# Side-chain swaps in a nanobody designed against LexA

The target was the LexA repressor of Anaerostipes hadrus, possibly a single domain of it.

Target sequence: MLTPRTKDITIEHMNKAYQYIDEVIKERGYAPSVMDITKYLGYASKSSTHRILRMMEDEGMIILPKRNEGKIVIAKKDVKITKNGLEPNDKKV

Starting nanobody, numbered sequentially along the chain: QVQLQESGGGLVQPGGSLRLSCAASGSISEIFRMGWYRQAPGKQREQVATITNGGKIKYADSVKGRFTISRDNAKNTVYLQMNSLKPEDTAVYYCNAFARDSSRPLQYSWGQGTQVTVSS

Structure prediction before any mutation:
């Protein structure tokens, strides 16, 4: 859980991951894997990546799928998440 | 920078109600989470209620069922409806936002606080 005392380096990594995830989705049409994010952040293990992704979700930056229900998505107020992934609300973007 | 302006504090009798508001302004790219913390004299600041951009809400156990957080995305404003107030709710209430602007890394922003006093 992210608190007001969270270290600046953790917040920097959250921002870096957010930008990377957004860029990959824009380029490819789908989110990067946990391994892709691990390599991008320079982490030695996926467990560190899972921790930072959960922190990002708790802060409202992303929405994490449960296993096999979808992909990582950037949280936006004009879209909703379903069991089948990201779907727009009926309003045009 | 994100700037936070609180309002709605005051003096109220036990059992009464107050509604706090916090409006966010400034160079805002995205606000991920907003919420309320409180600090009573001689105590550590504690989380009261938070709401994320996606609508995920968390409450402290001590306020569940009595306090309701809501957000008006069009106004970048968060509200805390406080019902059935008790003397132990007396504290300075601080608005907090976790947000991104176009010129700065992510960081927390804090309001200056608004006093809530529950007393006869």
């Amino acid at each position: 859980m992210l608190t007001p005392r969270t270290k600046d380096i953790t917040i920097e990594h959250m921002n870096k991951a957010y930008q990377y995830i957004d860029e990959v989705i824009k380029e490819r049409g789908y989110a990067p894997s946990v391994m892709d994010i691990t390599k991008y952040l320079g982490y030695a293990s996926k467990s560190s990546t899972h921790r930072i992704l959960r922190m990002m979700e708790d802060e409202g930056m992303i929405i994490l799928p449960k296993r096999n229900e979808g992909k990582i998505v950037i949280a936006k107020k004009d879209v909703k998440i379903t069991k089948n992934g990201l779907e727009p609300n009926d309003k045009k973007v | 920078q994100v700037q936070l302006q609180e309002s709605g504090g005051g003096l109220v009798q036990p059992g009464g109600s107050l509604r706090l508001s916090c409006a966010a302004s400034g160079s805002i790219s995205e606000i991920f989470r907003m919420g309320w913390y409180r600090q009573a004299p001689g105590k550590q600041r504690e989380q009261v209620a938070t709401i994320t951009n996606g609508g995920k809400i968390k409450y402290a156990d001590s306020v569940k069922g009595r306090f309701t957080i809501s957000r008006d995305n069009a106004k970048n404003t968060v509200y805390l409806q406080m019902n059935s107030l008790k003397p132990e709710d007396t504290a300075v209430y601080y608005c907090n936002a976790f947000a991104r602007d176009s010129s700065r890394p992510l960081q927390y922003s804090w309001g200056q606080g608004t006093q809530v006093t529950v007393s006869s």

All structures and outcomes below came from computational prediction, and real binding may differ.

## 1. T52S, N53G, L106Y, Y108N

The first variant combined T52S and N53G in CDR2 with L106Y and Y108N in CDR3. The original residues had no assignable contacts, because the starting nanobody could not be placed reliably on the target. The variant underperformed in silico. Its placement was also uncertain, and the starting design remained the baseline.

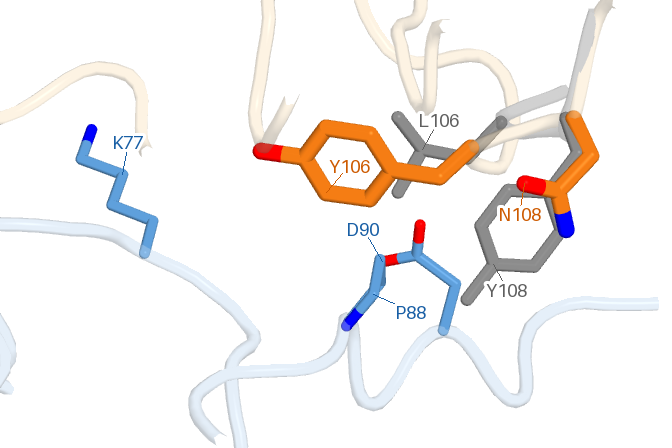
L106Y and Y108N near target K77, P88 and D90, with the old binder overlaid on the new pose (old side chains gray, new ones orange, target residues blue). Only one of the repeated predictions is pictured each time, with dashes for its possible hydrogen bonds; a bond that most other predictions lack is treated as absent in the text.

## 2. E30L, F32Y, N53D, Y108H

E30L and F32Y in CDR1 were joined by N53D and Y108H, again at positions without known partners. This set ranked lower than the baseline. No dependable binding mode emerged to explain why.

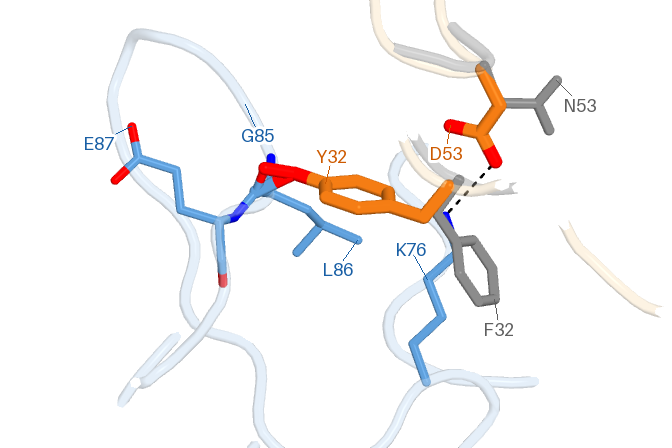
F32Y and N53D with target K76, G85, L86 and E87, the old binder superposed on the new pose.

## 3. E30D, F32L, L106I, Y108W

E30D shortened an acidic side chain, F32L removed an aromatic ring, L106I moved a branch point and Y108W enlarged a ring. Predicted affinity decreased. With both complexes poorly defined, the loss could not be traced to any contact.

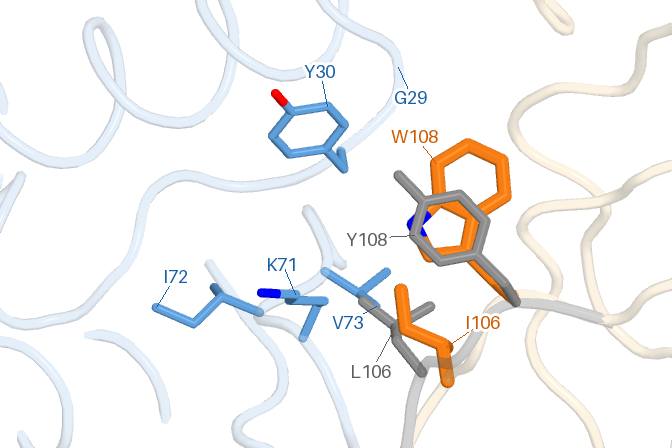
Y108W and L106I with target G29, Y30, K71, I72 and V73, the old binder overlaid on the new pose.

## 4. R33A, N53P, F98L, L106A

R33A in CDR1 and N53P in CDR2 accompanied F98L and L106A in CDR3, mostly trimming side chains whose partners were unknown. The variant ranked worse and still lacked a credible position on the target.

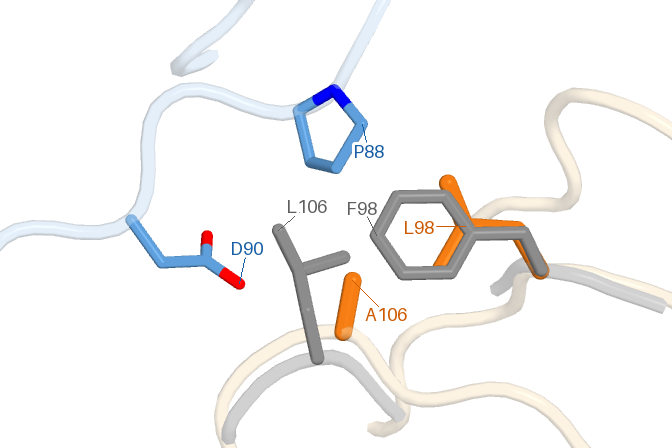
F98L and L106A near target P88 and D90, with the old binder aligned to the new pose.

## 5. R33M, N53L, F98L, Y108P

R33M, N53L, F98L and Y108P placed nonpolar residues across all three loops of the starting design. Together they underperformed in silico. The docking geometry stayed unresolved, and the baseline was retained.

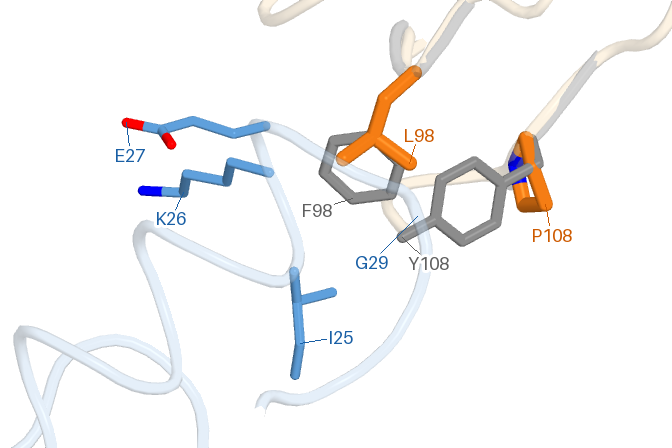
Y108P and F98L with target I25, K26, E27 and G29, the old binder superposed on the new pose.

## 6. E30I, F98L, R100L, R104G

E30I removed a charge from CDR1, while F98L, R100L and R104G removed a ring and two charges from CDR3. None of the old residues had defined contacts. This variant ranked higher and became the baseline.

The nanobody now adopted a well-defined pose. Its I30 rested against target A75 and K76, L98 against target E59 and M61, and L100 against target Y18, while G104 made no consistent contact. Aliphatic side chains plausibly suited these partly nonpolar surfaces, but no swap could be credited alone. F98L had also been present in variants 4 and 5, so it did not guarantee a gain.

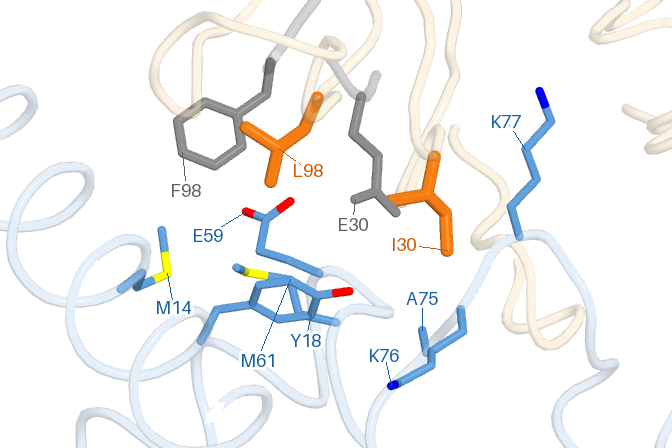
F98L and E30I with target M14, Y18, E59, M61, A75, K76 and K77.

## 7. L100P

L100P replaced the CDR3 leucine that lay against target Y18. Predicted affinity decreased relative to the new baseline, and the complex was no longer reliably placed. Proline has less reach, lacks a backbone NH and restricts the chain, so it may have given up the tyrosine contact or distorted the loop.

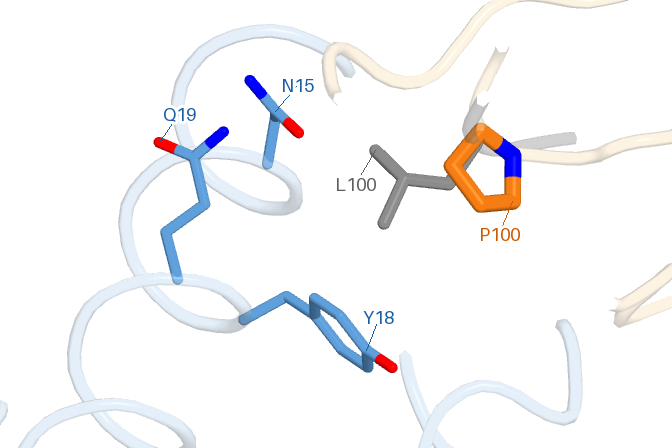
L100P beside target N15, Y18 and Q19.

## 8. I30Y, R33A, L100I, L106I

The swaps were I30Y, R33A, L100I and L106I. In the baseline, I30 met target A75 and K76, R33 formed a salt bridge with target E59, and L100 touched target Y18. Binder L106 nestled among target I11, M14, N15 and M61.

The combination ranked worse, and its pose was uncertain. Alanine could not have kept the salt bridge, and branching closer to the backbone may have spoiled the fit of either leucine, but these effects were not separable.

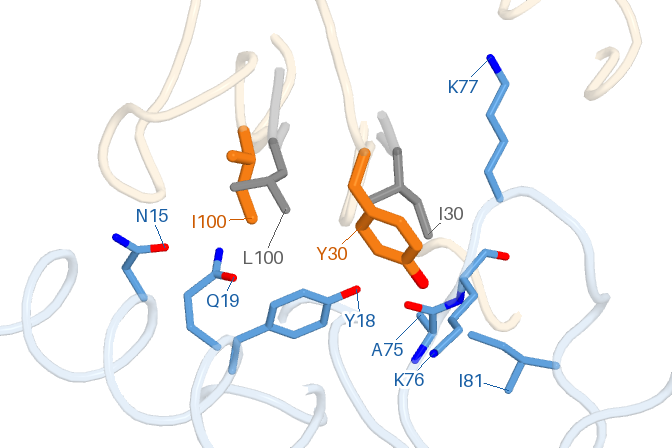
I30Y and L100I with target N15, Y18, Q19, A75, K76, K77 and I81, the variant overlaid on the earlier pose.

## 9. F32Y

F32Y added a hydroxyl to the CDR1 ring that sat among target Y18, G60, M61 and A75. The variant underperformed in silico by a wide margin and lost its defined placement. Because this swap stood alone, it suggested a snug, largely nonpolar site with either no room or no hydrogen-bonding partner for the hydroxyl.

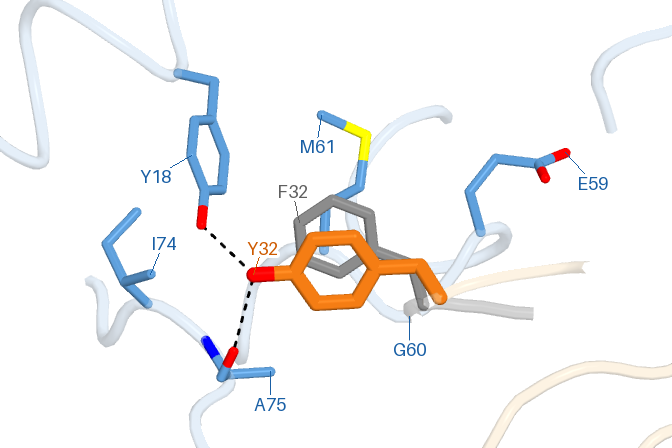
F32Y among target Y18, E59, G60, M61, I74 and A75.

## 10. S29Q, I30E, R33H, Y108R

This variant carried S29Q, I30E, R33H and Y108R. Previously, S29 had grazed target K77, I30 had leaned on target A75 and K76, and R33 had paired with target E59. Binder Y108 had covered target I11 and hydrogen-bonded to E59. The ranking was essentially unchanged, so the baseline stayed.

The pose shifted, and binder F32 lost its contact with target A75. Q29 had no persistent partner, and E30 only brushed target K77. H33 still lay against target E59, but the salt bridge now came from R108. One arginine may have compensated for the other.

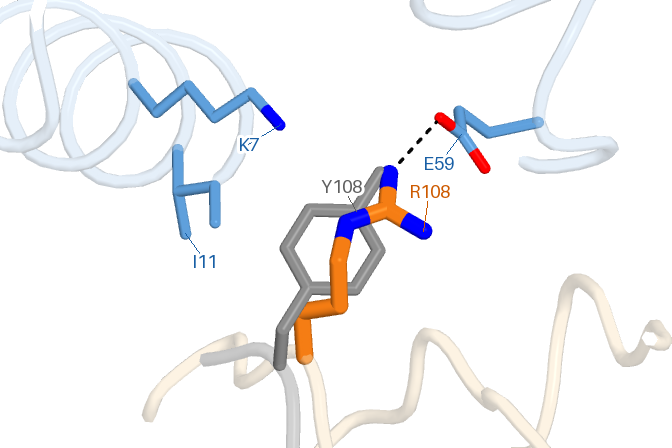
Y108R with target K7, I11 and E59.

## 11. K56R

K56R exchanged one basic residue for another in CDR2, where the lysine had lightly touched target D58. Predicted affinity held about level, and the swap was not kept. R56 lay along target D58 and hydrogen-bonded to the backbone of target E57 and D58. These bonds may have gained little over the interactions with water that they replaced.

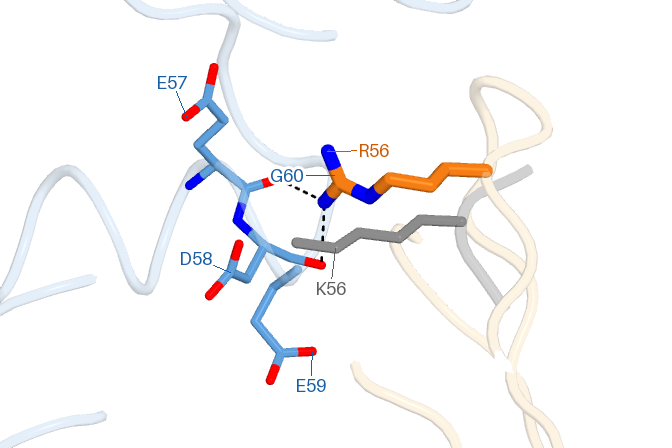
K56R with target E57, D58, E59 and G60.

## 12. S29A, F32M, R33P, Y108F

S29A, F32M, R33P and Y108F were introduced together. S29 had skimmed target K77, and F32 had occupied the site lined by target Y18, G60, M61 and A75. R33 and Y108 had both bonded to target E59, with Y108 also contacting target I11.

The variant ranked far lower, with no trustworthy pose. It lacked the ring at position 32 and both polar groups that had engaged target E59, and any of these losses could have contributed.

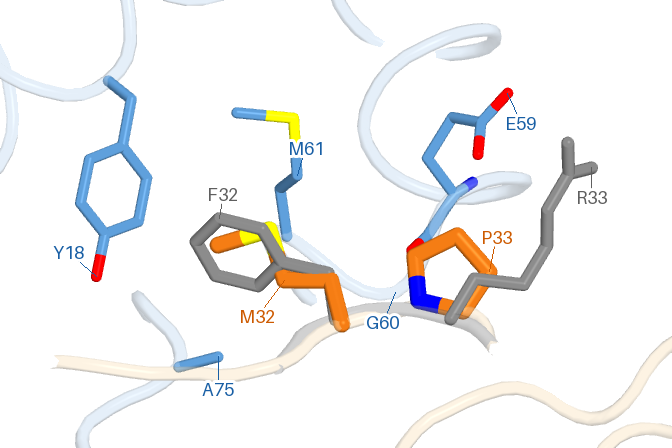
F32M and R33P with target Y18, E59, G60, M61 and A75, the variant superposed on the earlier pose.

## 13. R33Y, N53F, L98D, L106I

The next set was R33Y, N53F, L98D and L106I. R33 had been salt-bridged to target E59, and N53 had made glancing contact with target G60, A75 and I81. L98 had pressed against target E59 and M61, and L106 against target I11, M14, N15 and M61.

Predicted affinity decreased sharply, and the binding mode became unclear. Placing an aspartate next to target E59 while removing the arginine probably made the local charge unfavorable, although the other swaps may have shared responsibility.

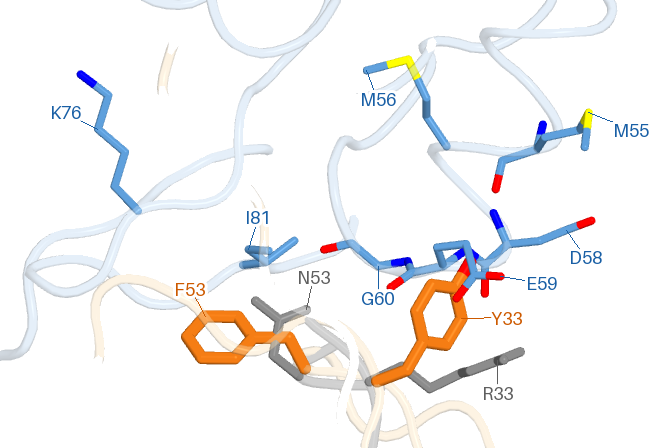
N53F and R33Y with target M55, M56, D58, E59, G60, K76 and I81, the variant overlaid on the earlier pose.

## 14. S29F, I30E, L100R, G104K

S29F was combined with I30E, L100R and G104K. In the baseline, S29 just reached target K77, I30 contacted target A75 and K76, L100 met target Y18, and G104 had no regular partner. This variant ranked worse.

The nanobody shifted, and E30 now lay against target Y18 and hydrogen-bonded to it. R100 brushed target N15, Y18 and Q19, K104 grazed N15, and F29 found no stable contact. Binder R33 gained a backbone-to-backbone hydrogen bond with target E59, but binder F32 pulled away from target G60 and A75. The new polar bonds apparently did not repay the lost packing.

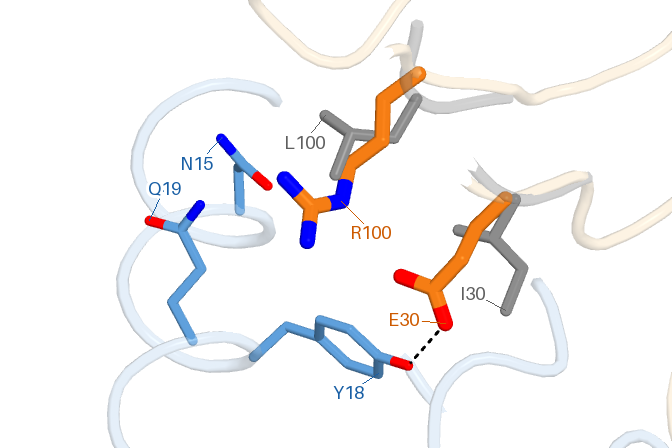
I30E and L100R with target N15, Y18 and Q19, the old binder aligned to the new pose.

## 15. P105N

P105N replaced a CDR3 proline that made only marginal contact with target N15. The variant outperformed the baseline in silico by a large margin and was carried forward. N105 touched target N15 just as lightly, so its contacts did not explain the gain. Releasing the proline constraint may have let the loop settle better around the neighboring L106.

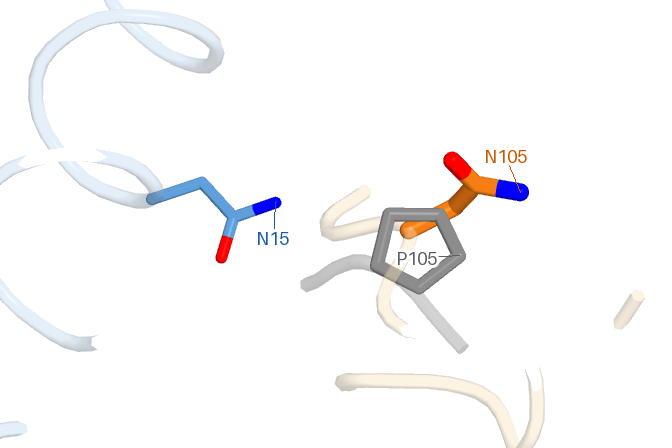
P105N next to target N15.

## 16. L100R

L100R was tested alone on the baseline containing N105, in which L100 loosely contacted target N15, Y18 and Q19. Predicted affinity was about the same, and leucine was retained. R100 rested on target Y18 and hydrogen-bonded to target N15 and Q19. The cost of dehydrating and ordering a long, charged side chain may have offset those bonds.

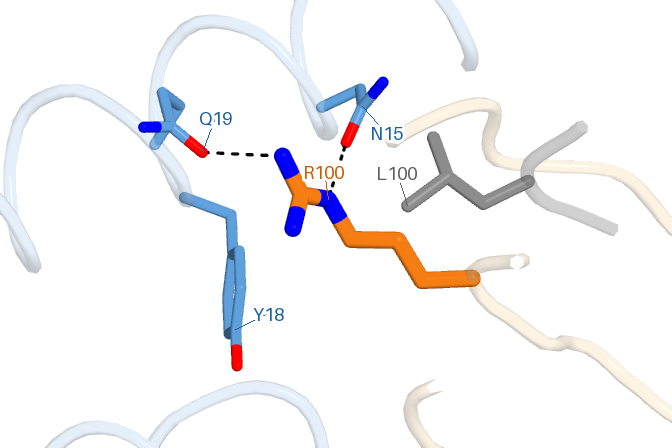
L100R with target N15, Y18 and Q19.

## 17. N53I, I57T, Q107F, Y108I

N53I and I57T in CDR2 were paired with Q107F and Y108I in CDR3. N53 had grazed target G60, I57 had no lasting contact, and Q107 had brushed target I11. Y108 had lain against target I11 and E59, hydrogen-bonding to the latter. The variant ranked better and became the baseline.

I53 lightly touched target G60, A75 and I81, T57 remained without a partner, and F107 still only skimmed target I11. I108 gave up the hydrogen bond and fitted against target L2 and I11. Better nonpolar packing there was a plausible explanation, though no swap was isolated.

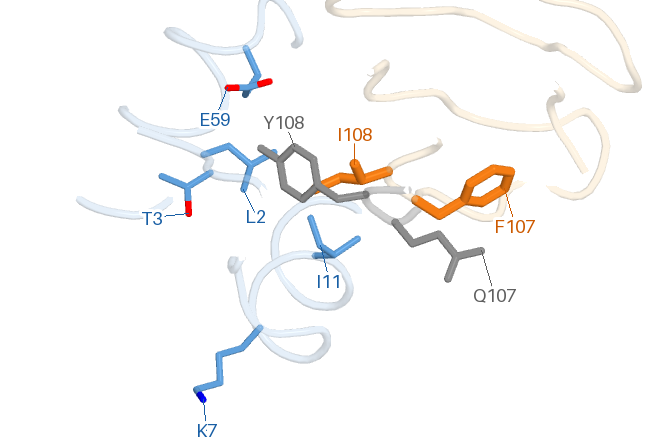
Y108I and Q107F with target L2, T3, K7, I11 and E59.

## 18. I53K

I53K put a positive charge in place of the isoleucine that bordered target G60, A75 and I81. It ranked lower and was discarded. K53 made only faint contact with target K76 and K77, suggesting that it had traded a little nonpolar contact for proximity to like charges.

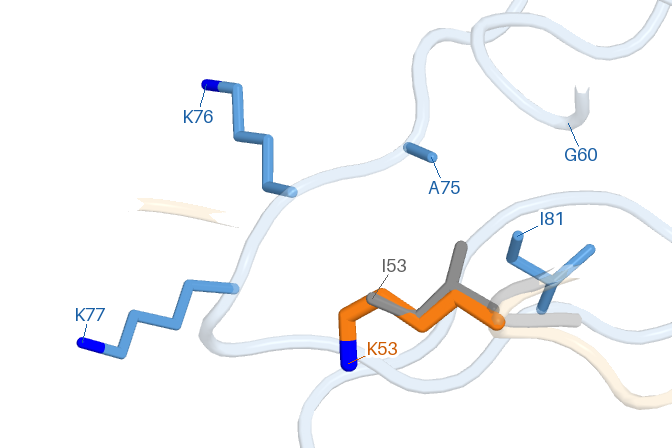
I53K with target G60, A75, K76, K77 and I81.

## The best design and what the predictions favor

Variant 17 was the best design, ranking far higher than the start and forming a confidently predicted interface. It carried E30I, N53I, I57T, F98L, R100L, R104G, P105N, Q107F and Y108I.

Final sequence: QVQLQESGGGLVQPGGSLRLSCAASGSISIIFRMGWYRQAPGKQREQVATITIGGKTKYADSVKGRFTISRDNAKNTVYLQMNSLKPEDTAVYYCNALALDSSGNLFISWGQGTQVTVSS

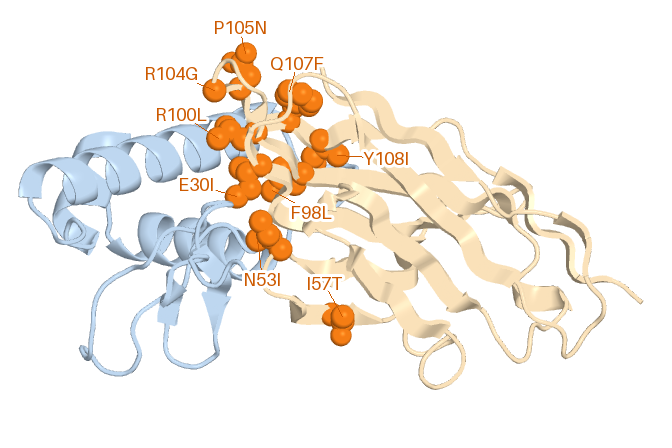
The whole final complex, with the target pale blue, the binder pale orange and side chains that differ from the start shown as orange spheres.

The predictions favored a mostly nonpolar interface. Binder F32 sat among target Y18, G60, M61 and A75, with I30 alongside on target A75 and K76. In CDR3, aliphatic side chains covered the adjoining surface: L98 on target L2, E59 and M61, L106 on target I11, M14, N15 and M61, and I108 on target L2 and I11. Framework Y37 and W110 rested on target P4. Of these positions, only 32 was tested by a single swap, which favored phenylalanine strongly over tyrosine.

Positive charge suited the target's acidic residues. Binder R33 formed a salt bridge with target E59, and binder K56 and K58 did so with target D58. Nearby, binder T52 lay against target E59 and G60, while the backbone of binder G104 hydrogen-bonded to target N15.

The models disfavored proline at binder positions 100 and 105, with asparagine much preferred at 105, and lysine at 53 beside the target's lysines. Added hydrogen bonds from arginine at 56 or 100 brought no clear predicted benefit. Overall, the predictions favored keeping F32 and the aliphatic contacts seated, with basic side chains directed toward target D58 and E59.